Target, the lipoprotein LppJ from an unclassified Mycolicibacterium: MKPNDVDQPANPMSTEQARNQVVEPAKQIARLAALQDAYAAFSFSSCNDQGAAPYRGVVRLNFTVTAGEKVDGYFDRIAATMVANGWIDGPPAGYASYGRVIHTAGVVGVMAPGPAEGWANVELSGECRNMDDHAGDGGFDWKKFPLDQ

Starting minibinder, 64 residues: MKKQKFKIADKDVELSFDIFRNSDGKKVVELVSIEITGDLNDIEIDYLKFIIENFIFFYVYFQQ

Backbone model:
């Protein structure tokens, strides 16, 4: 039997499904948390040290911290907003991370300081269910996408 | 040189990067130093690597 541990013979995700698994929640976070100056990009990531299938989708979502607000307090507000909208506070079982973490339906979001003063980041990672070959199709290149704001 | 300061747990972290264009005109981000007021455990190290990768990503892809 070939199903993964968490799914019935629910088969691998298509490339489009794996992309949408993280892109749609990124748009949800940006909208519901009213993120400012938000910028997002998508990439596939190999779930093994071989650079091979299975792959997961990854989104980096960068945005500015509200003036006068401390980063940790801002993260707490984002987490509370998303929990009120069906996300779960904290990491899923077996996931170890420093940082503020939220998750929903197989997607894990990790919050961290952003790349510059006044910026913050959420990185979203999907499930390791995409079996298409991305080693040669540019799938590891980050691709910007618009947020619905 | 760009500097970014933040905390991981009770440790202060300061990253220093040089950002320049190489002879081919491509933007390069070079990590110059990491200064930390203590030792990081494995989970904190992974978190630091995550922050560094996003910093490099921002300057290569976002700030054109």
């Amino acid at each position: 039997m070939k199903p993964n541990d968490v799914d019935q013979p629910a088969n691998p995700m298509s490339t489009e499904q794996a992309r949408n698994q993280v892109v749609e929640p990124a748009k949800q976070i940006a909208r519901l948390a009213a993120l400012q100056d938000a910028y997002a990009a998508f990439s596939f990531s190999s779930c093994n040290d071989q650079g091979a299938a299975p792959y997961r989708g990854v989104v980096r979502l960068n945005f500015t911290v509200t003036a006068g607000e401390k980063v940790d307090g801002y993260f707490d507000r984002i987490a509370a907003t998303m929990v009120a909208n069906g996300w779960i506070d904290g990491p899923p079982a077996g996931y170890a991370s420093y940082g503020r973490v939220i998750h929903t339906a197989g997607v894990v979001g990790v919050m961290a300081p952003g790349p510059a003063e006044g910026w913050a980041n959420v990185e979203l990672s999907g499930e390791c269910r995409n079996m298409d070959d991305h080693a040669g199709d540019g799938g590891f290149d980050w691709k910007k996408f618009p947020l619905d704001q | 040189m760009k500097k970014q300061k933040f905390k991981i747990a009770d440790k202060d972290v300061e990253l220093s990067f040089d950002i320049f264009r190489n002879s081919d005109g491509k933007k390069v981000v070079e990590l110059v130093s990491i200064e930390i007021t203590g030792d990081l455990n494995d989970i904190e190290i992974d978190y630091l690597k995550f922050i560094i990768e996003n910093f490099i990503f921002f300057y290569v892809y976002f700030q054109q």

The site on LppJ consisted of strands carrying Tyr39, Arg60, Asn62, Asn121 and Glu123, plus loops around Tyr98, Pro115 and Trp142. The binder covered it with a helix, helped by a strand and a loop. All structures and binding changes here were computed, and none was measured experimentally. Each design was built on the best one so far, the parent sequence. Swapped residues are always the binder's, and the partners they touch are the target's.

The first design combined E44R and F57Y. Glu44 had rested against Tyr98, and Phe57 against Tyr39, Ala41, Arg60 and Trp142. The predicted change in binding was a large decrease. The binder could not be placed reliably, so there were no new contacts to interpret and no way to divide the blame.

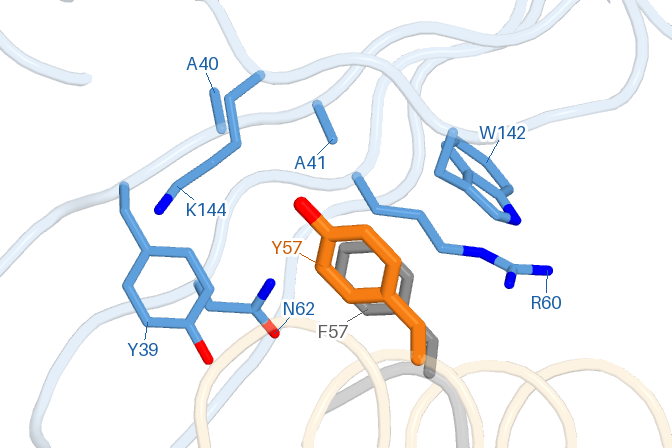
F57Y near target Tyr39, Ala41, Arg60 and Trp142, with the old side chain gray, the new one orange and target residues blue. Here and below, any dashes link polar atoms that lie close in one sampled model; the text counts only contacts that most of the models share.

Next came I8E with F57L, changing the isoleucine that lay on Tyr98 and the same phenylalanine. In the model, the pair appeared to leave the binder worse at binding. Glu8 found no stable partner, Leu57 kept only Arg60 and Trp142, and binder Ala9 lost its backbone hydrogen bond to Tyr98. Lost nonpolar packing at either position could have been responsible.

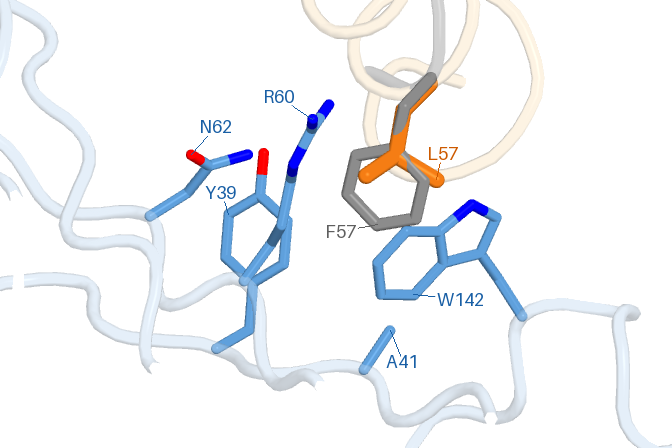
F57L among target Tyr39, Ala41, Arg60 and Trp142.

Q4H and N54G replaced two hydrogen bonders: Gln4 had reached the backbone of Gly114 and Glu117, and Asn54 had reached Asn62. Predicted association was disfavored relative to the parent sequence. His4 bonded to the Pro115 backbone instead, while Gly54 only grazed Arg60. Glycine removes the side chain and tends to loosen helices, which may have contributed.

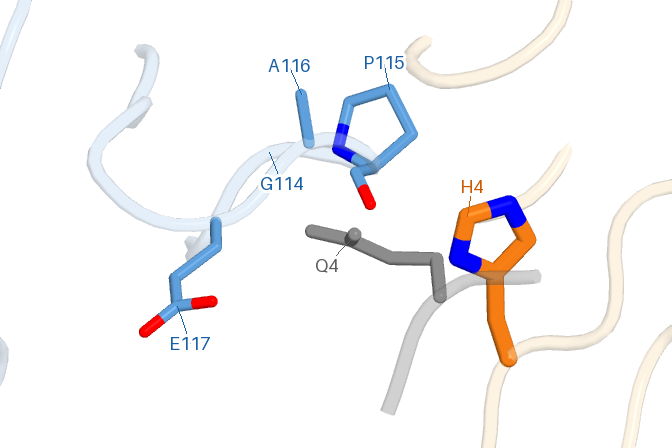
Q4H beside the target loop from Gly114 to Glu117.

F55Y added a hydroxyl to a ring that sat on Pro115. This design roughly matched the parent sequence in predicted binding and was not kept. Tyr55 retained Pro115 and also touched Gly114, apparently for little net benefit.

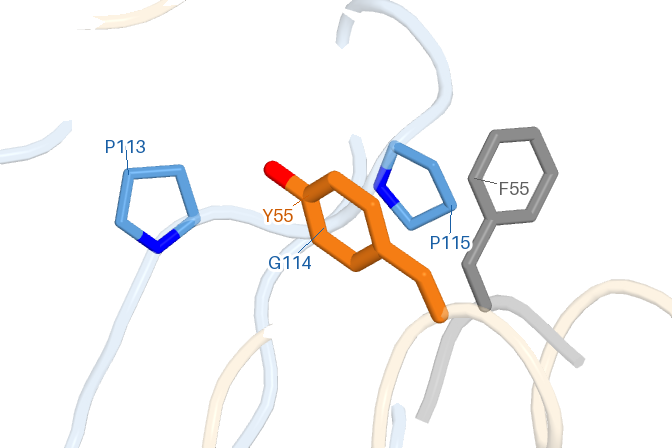
F55Y with target Pro113, Gly114 and Pro115.

Y59K changed a tyrosine that only brushed Pro115 and Ala116. The computed effect on binding was a decrease. Lys59 still brushed Pro115, and the contacts did not explain the loss.

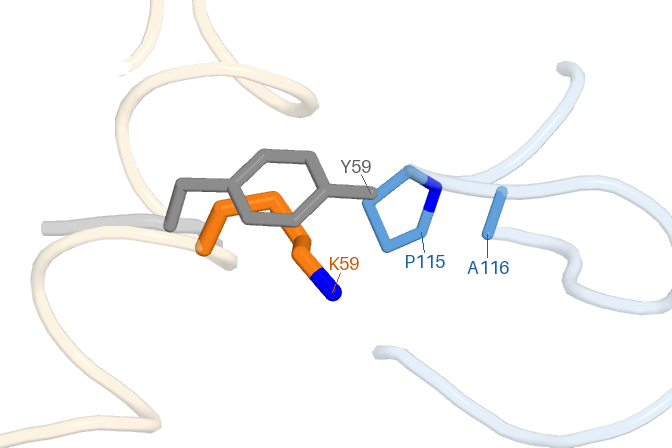
Y59K next to target Pro115 and Ala116.

E53D shortened the acid that formed a salt bridge with Arg60. As modelled, the binder seemed no better or worse at binding, and the parent sequence stayed. Asp53 made a backbone hydrogen bond to Arg60 in place of the bridge, suggesting that this ion pair was dispensable.

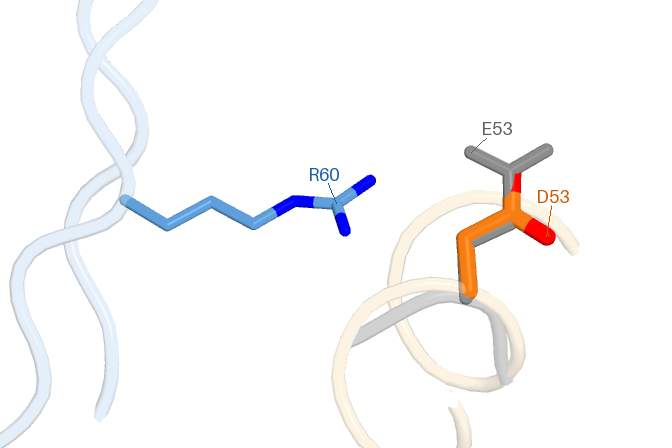
E53D and target Arg60.

F55S removed the ring lying on Pro115. Predicted association was on par with the parent sequence, so Phe55 remained. Serine still touched the proline. With tyrosine and serine both tolerated, side chain size seemed to matter little here.

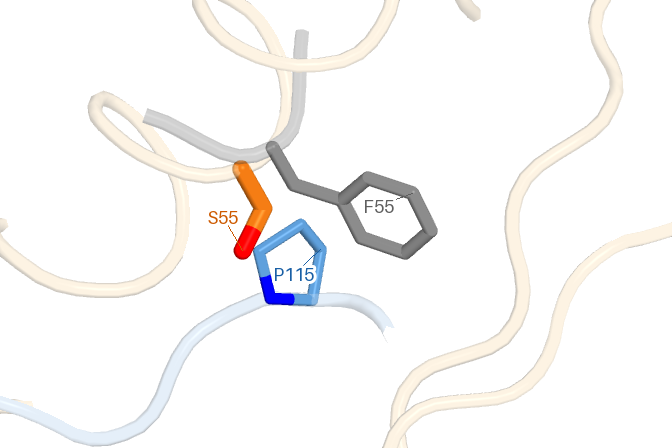
F55S beside target Pro115.

F50K put a lysine where phenylalanine had contacted Val110, Ala112 and Glu123. In the prediction it far outperformed the parent sequence, and it was carried forward. Lys50 formed a salt bridge with Glu123, while binder Tyr47 picked up Val110. A positive charge probably suited the target's carboxylate much better than a nonpolar ring had.

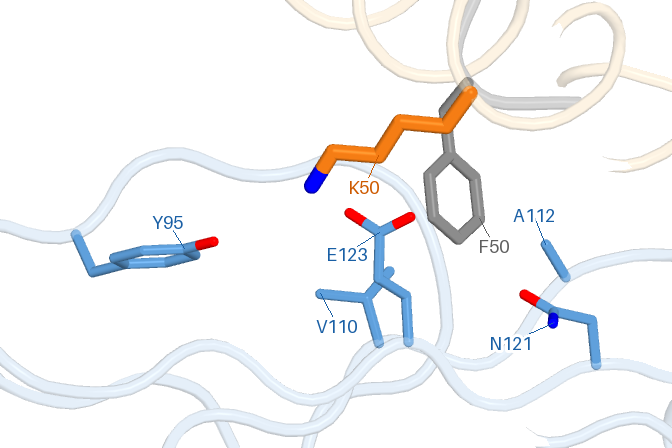
F50K with target Val110, Ala112 and Glu123.

On that background, N54M replaced the asparagine bonded to Asn62. Predicted binding went down. Met54 lay against Arg60 and Asn121 without the hydrogen bond. A small polar residue may fit best here, although F55S had lost the same bond at no evident cost.

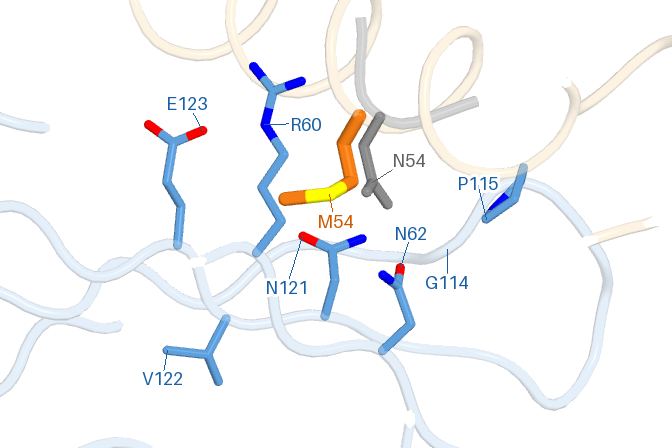
N54M among target Arg60, Asn62 and Asn121.

F57L and F62L trimmed two rings that both touched Tyr39, with Phe57 also on Ala41, Arg60 and Trp142. The model left binding about where it was, and neither swap was kept. Leu57 held all those partners except Tyr39, which Leu62 scarcely reached. Leucine thus seemed adequate at 57, hinting that I8E had caused the earlier loss, though the backgrounds differed.

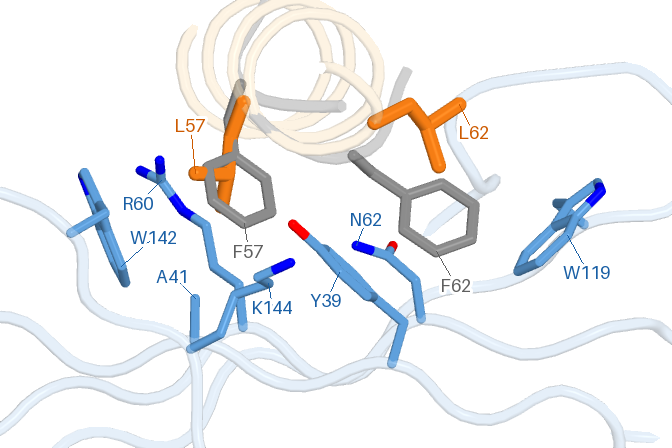
F57L and F62L near target Tyr39, Ala41, Arg60 and Trp142.

I8K placed a positive charge where isoleucine had leaned on Tyr98. Computed association was strongly disfavored relative to the parent sequence. Lys8 still touched Tyr98, but binder Ala9 lost its packing and backbone hydrogen bond there, and binder Phe6 left Pro113. The branched, strand-favoring isoleucine probably held this segment in position, since the design with glutamate had lost the same bond.

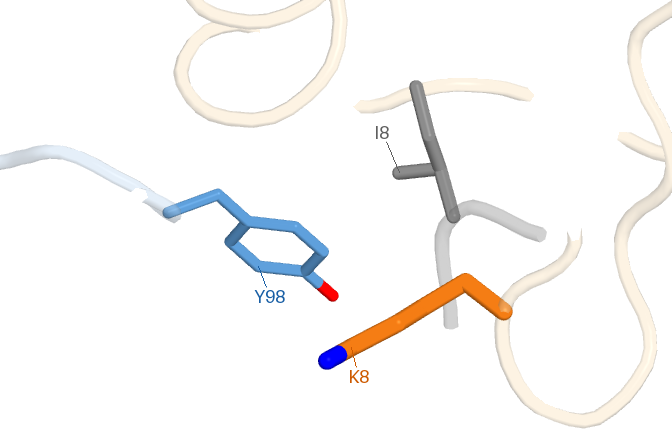
I8K beside target Tyr98, with the old binder laid onto the new pose.

I43V and F62I came together, where Ile43 had touched Ala96 and Tyr98, and Phe62 had touched Tyr39. This design beat the parent sequence in predicted binding, and both swaps joined F50K. Val43 sat on Ala96 and Ser97, and Ile62 on Tyr39 and Asn62. Smaller branched residues near both ends may have let the helix settle better, but neither swap was tested alone.

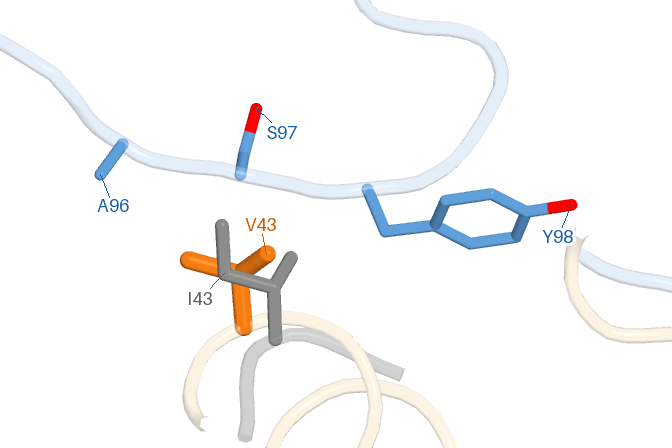
I43V with target Ala96, Ser97 and Tyr98.

F58L shrank a residue spanning Pro115, Ala116 and Trp119. The result was a large drop in predicted binding. Leu58 reached only Pro115, and binder Lys50, Ile51 and Asn54 also lost some packing. The full ring was probably needed to bridge the target's loop and Trp119.

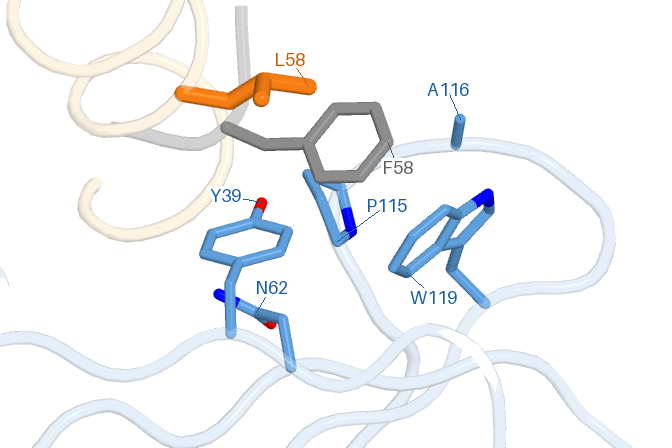
F58L among target Pro115, Ala116 and Trp119.

Q4L replaced a glutamine that now bonded to the Gly114 backbone and touched Pro115. In the model, it appeared to make the binder better at binding, and it entered the parent sequence. Leu4 rested on Ala116, binder Tyr47 regained a hydrogen bond to the Met111 backbone, and binder Asn54 gained one to Asn121. A nonpolar contact with this loop may have allowed better seating elsewhere.

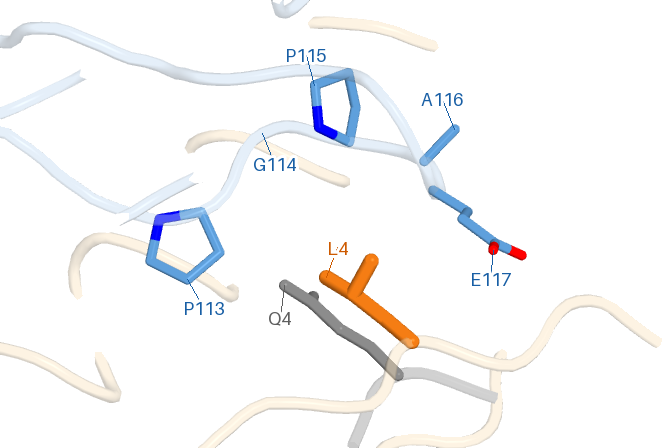
Q4L along target Pro113 to Glu117, including Ala116.

A9L was paired with F57Y. Ala9 had held Tyr98 through packing and a backbone hydrogen bond, while Phe57 lay on Ala41, Arg60 and Trp142. Predicted association was much less favorable than for the parent sequence. Leu9 preserved its contacts, but Tyr57 lost Arg60. Both designs containing F57Y fared badly, so the hydroxyl may have fitted poorly, though it was never isolated.

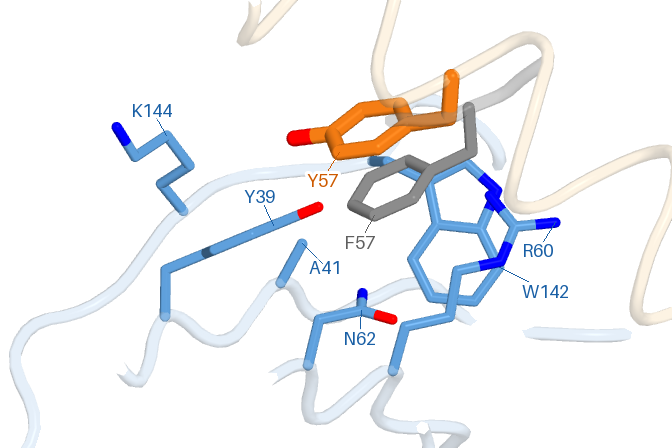
F57Y with target Ala41, Arg60 and Trp142.

Y47W came with I62E. Tyr47 had contacted Tyr98, Gly99, Val110, Ala112 and Pro113 and bonded to the Met111 backbone, while Ile62 touched Tyr39 and Lys144. The design fell far short of the parent sequence in computed binding. Trp47 lost Pro113 and the hydrogen bond, Glu62 hardly met Tyr39, and the binder's strand shed contacts too. The bulkier ring, the new charge, or both could have been at fault.

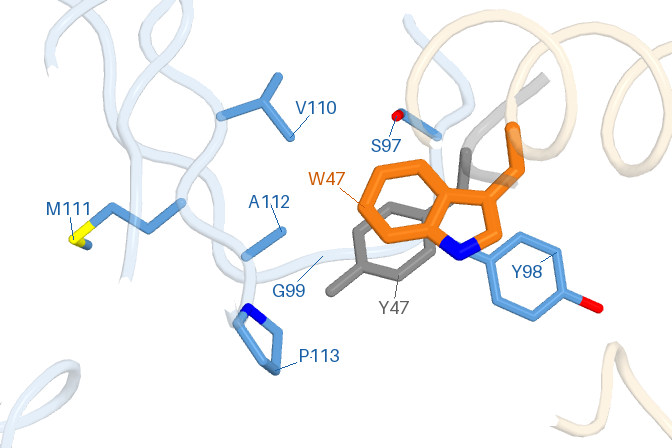
Y47W near target Tyr98, Gly99 and Val110 to Pro113.

The best design overall carried Q4L, I43V, F50K and F62I, and was predicted to bind far better than the start: MKKLKFKIADKDVELSFDIFRNSDGKKVVELVSIEITGDLNDVEIDYLKKIIENFIFFYVYIQQ

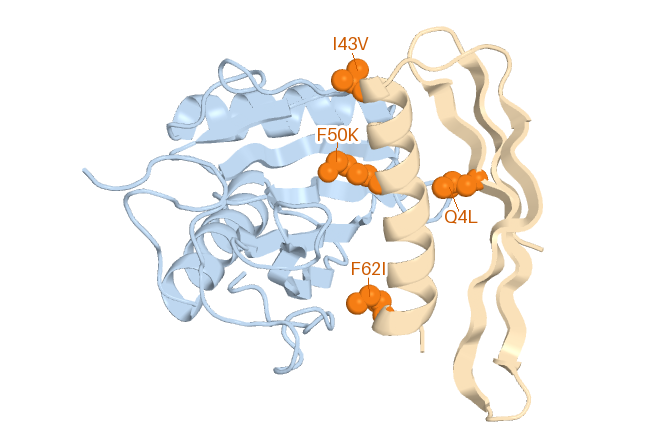
The final complex, with the target pale blue, the binder pale orange and side chains that differ from the start as orange spheres.

For LppJ, the predictions favored a largely nonpolar binder face with a lysine at 50 opposite target Glu123, the clearest single gain. They favored phenylalanine at 58 between target Pro115 and Trp119, isoleucine at 8 on target Tyr98, leucine at 4 by target Ala116, asparagine at 54 and tyrosine at 59. On the weaker evidence of paired swaps, they also favored tyrosine at 47, phenylalanine or leucine at 57, and compact branched side chains at 43 and 62. Positions 53 and 55 tolerated the swaps tried. The predictions argued against charge at 8, methionine at 54, leucine at 58 and lysine at 59, and less certainly against tryptophan at 47, glycine at 54, tyrosine at 57 and glutamate at 62.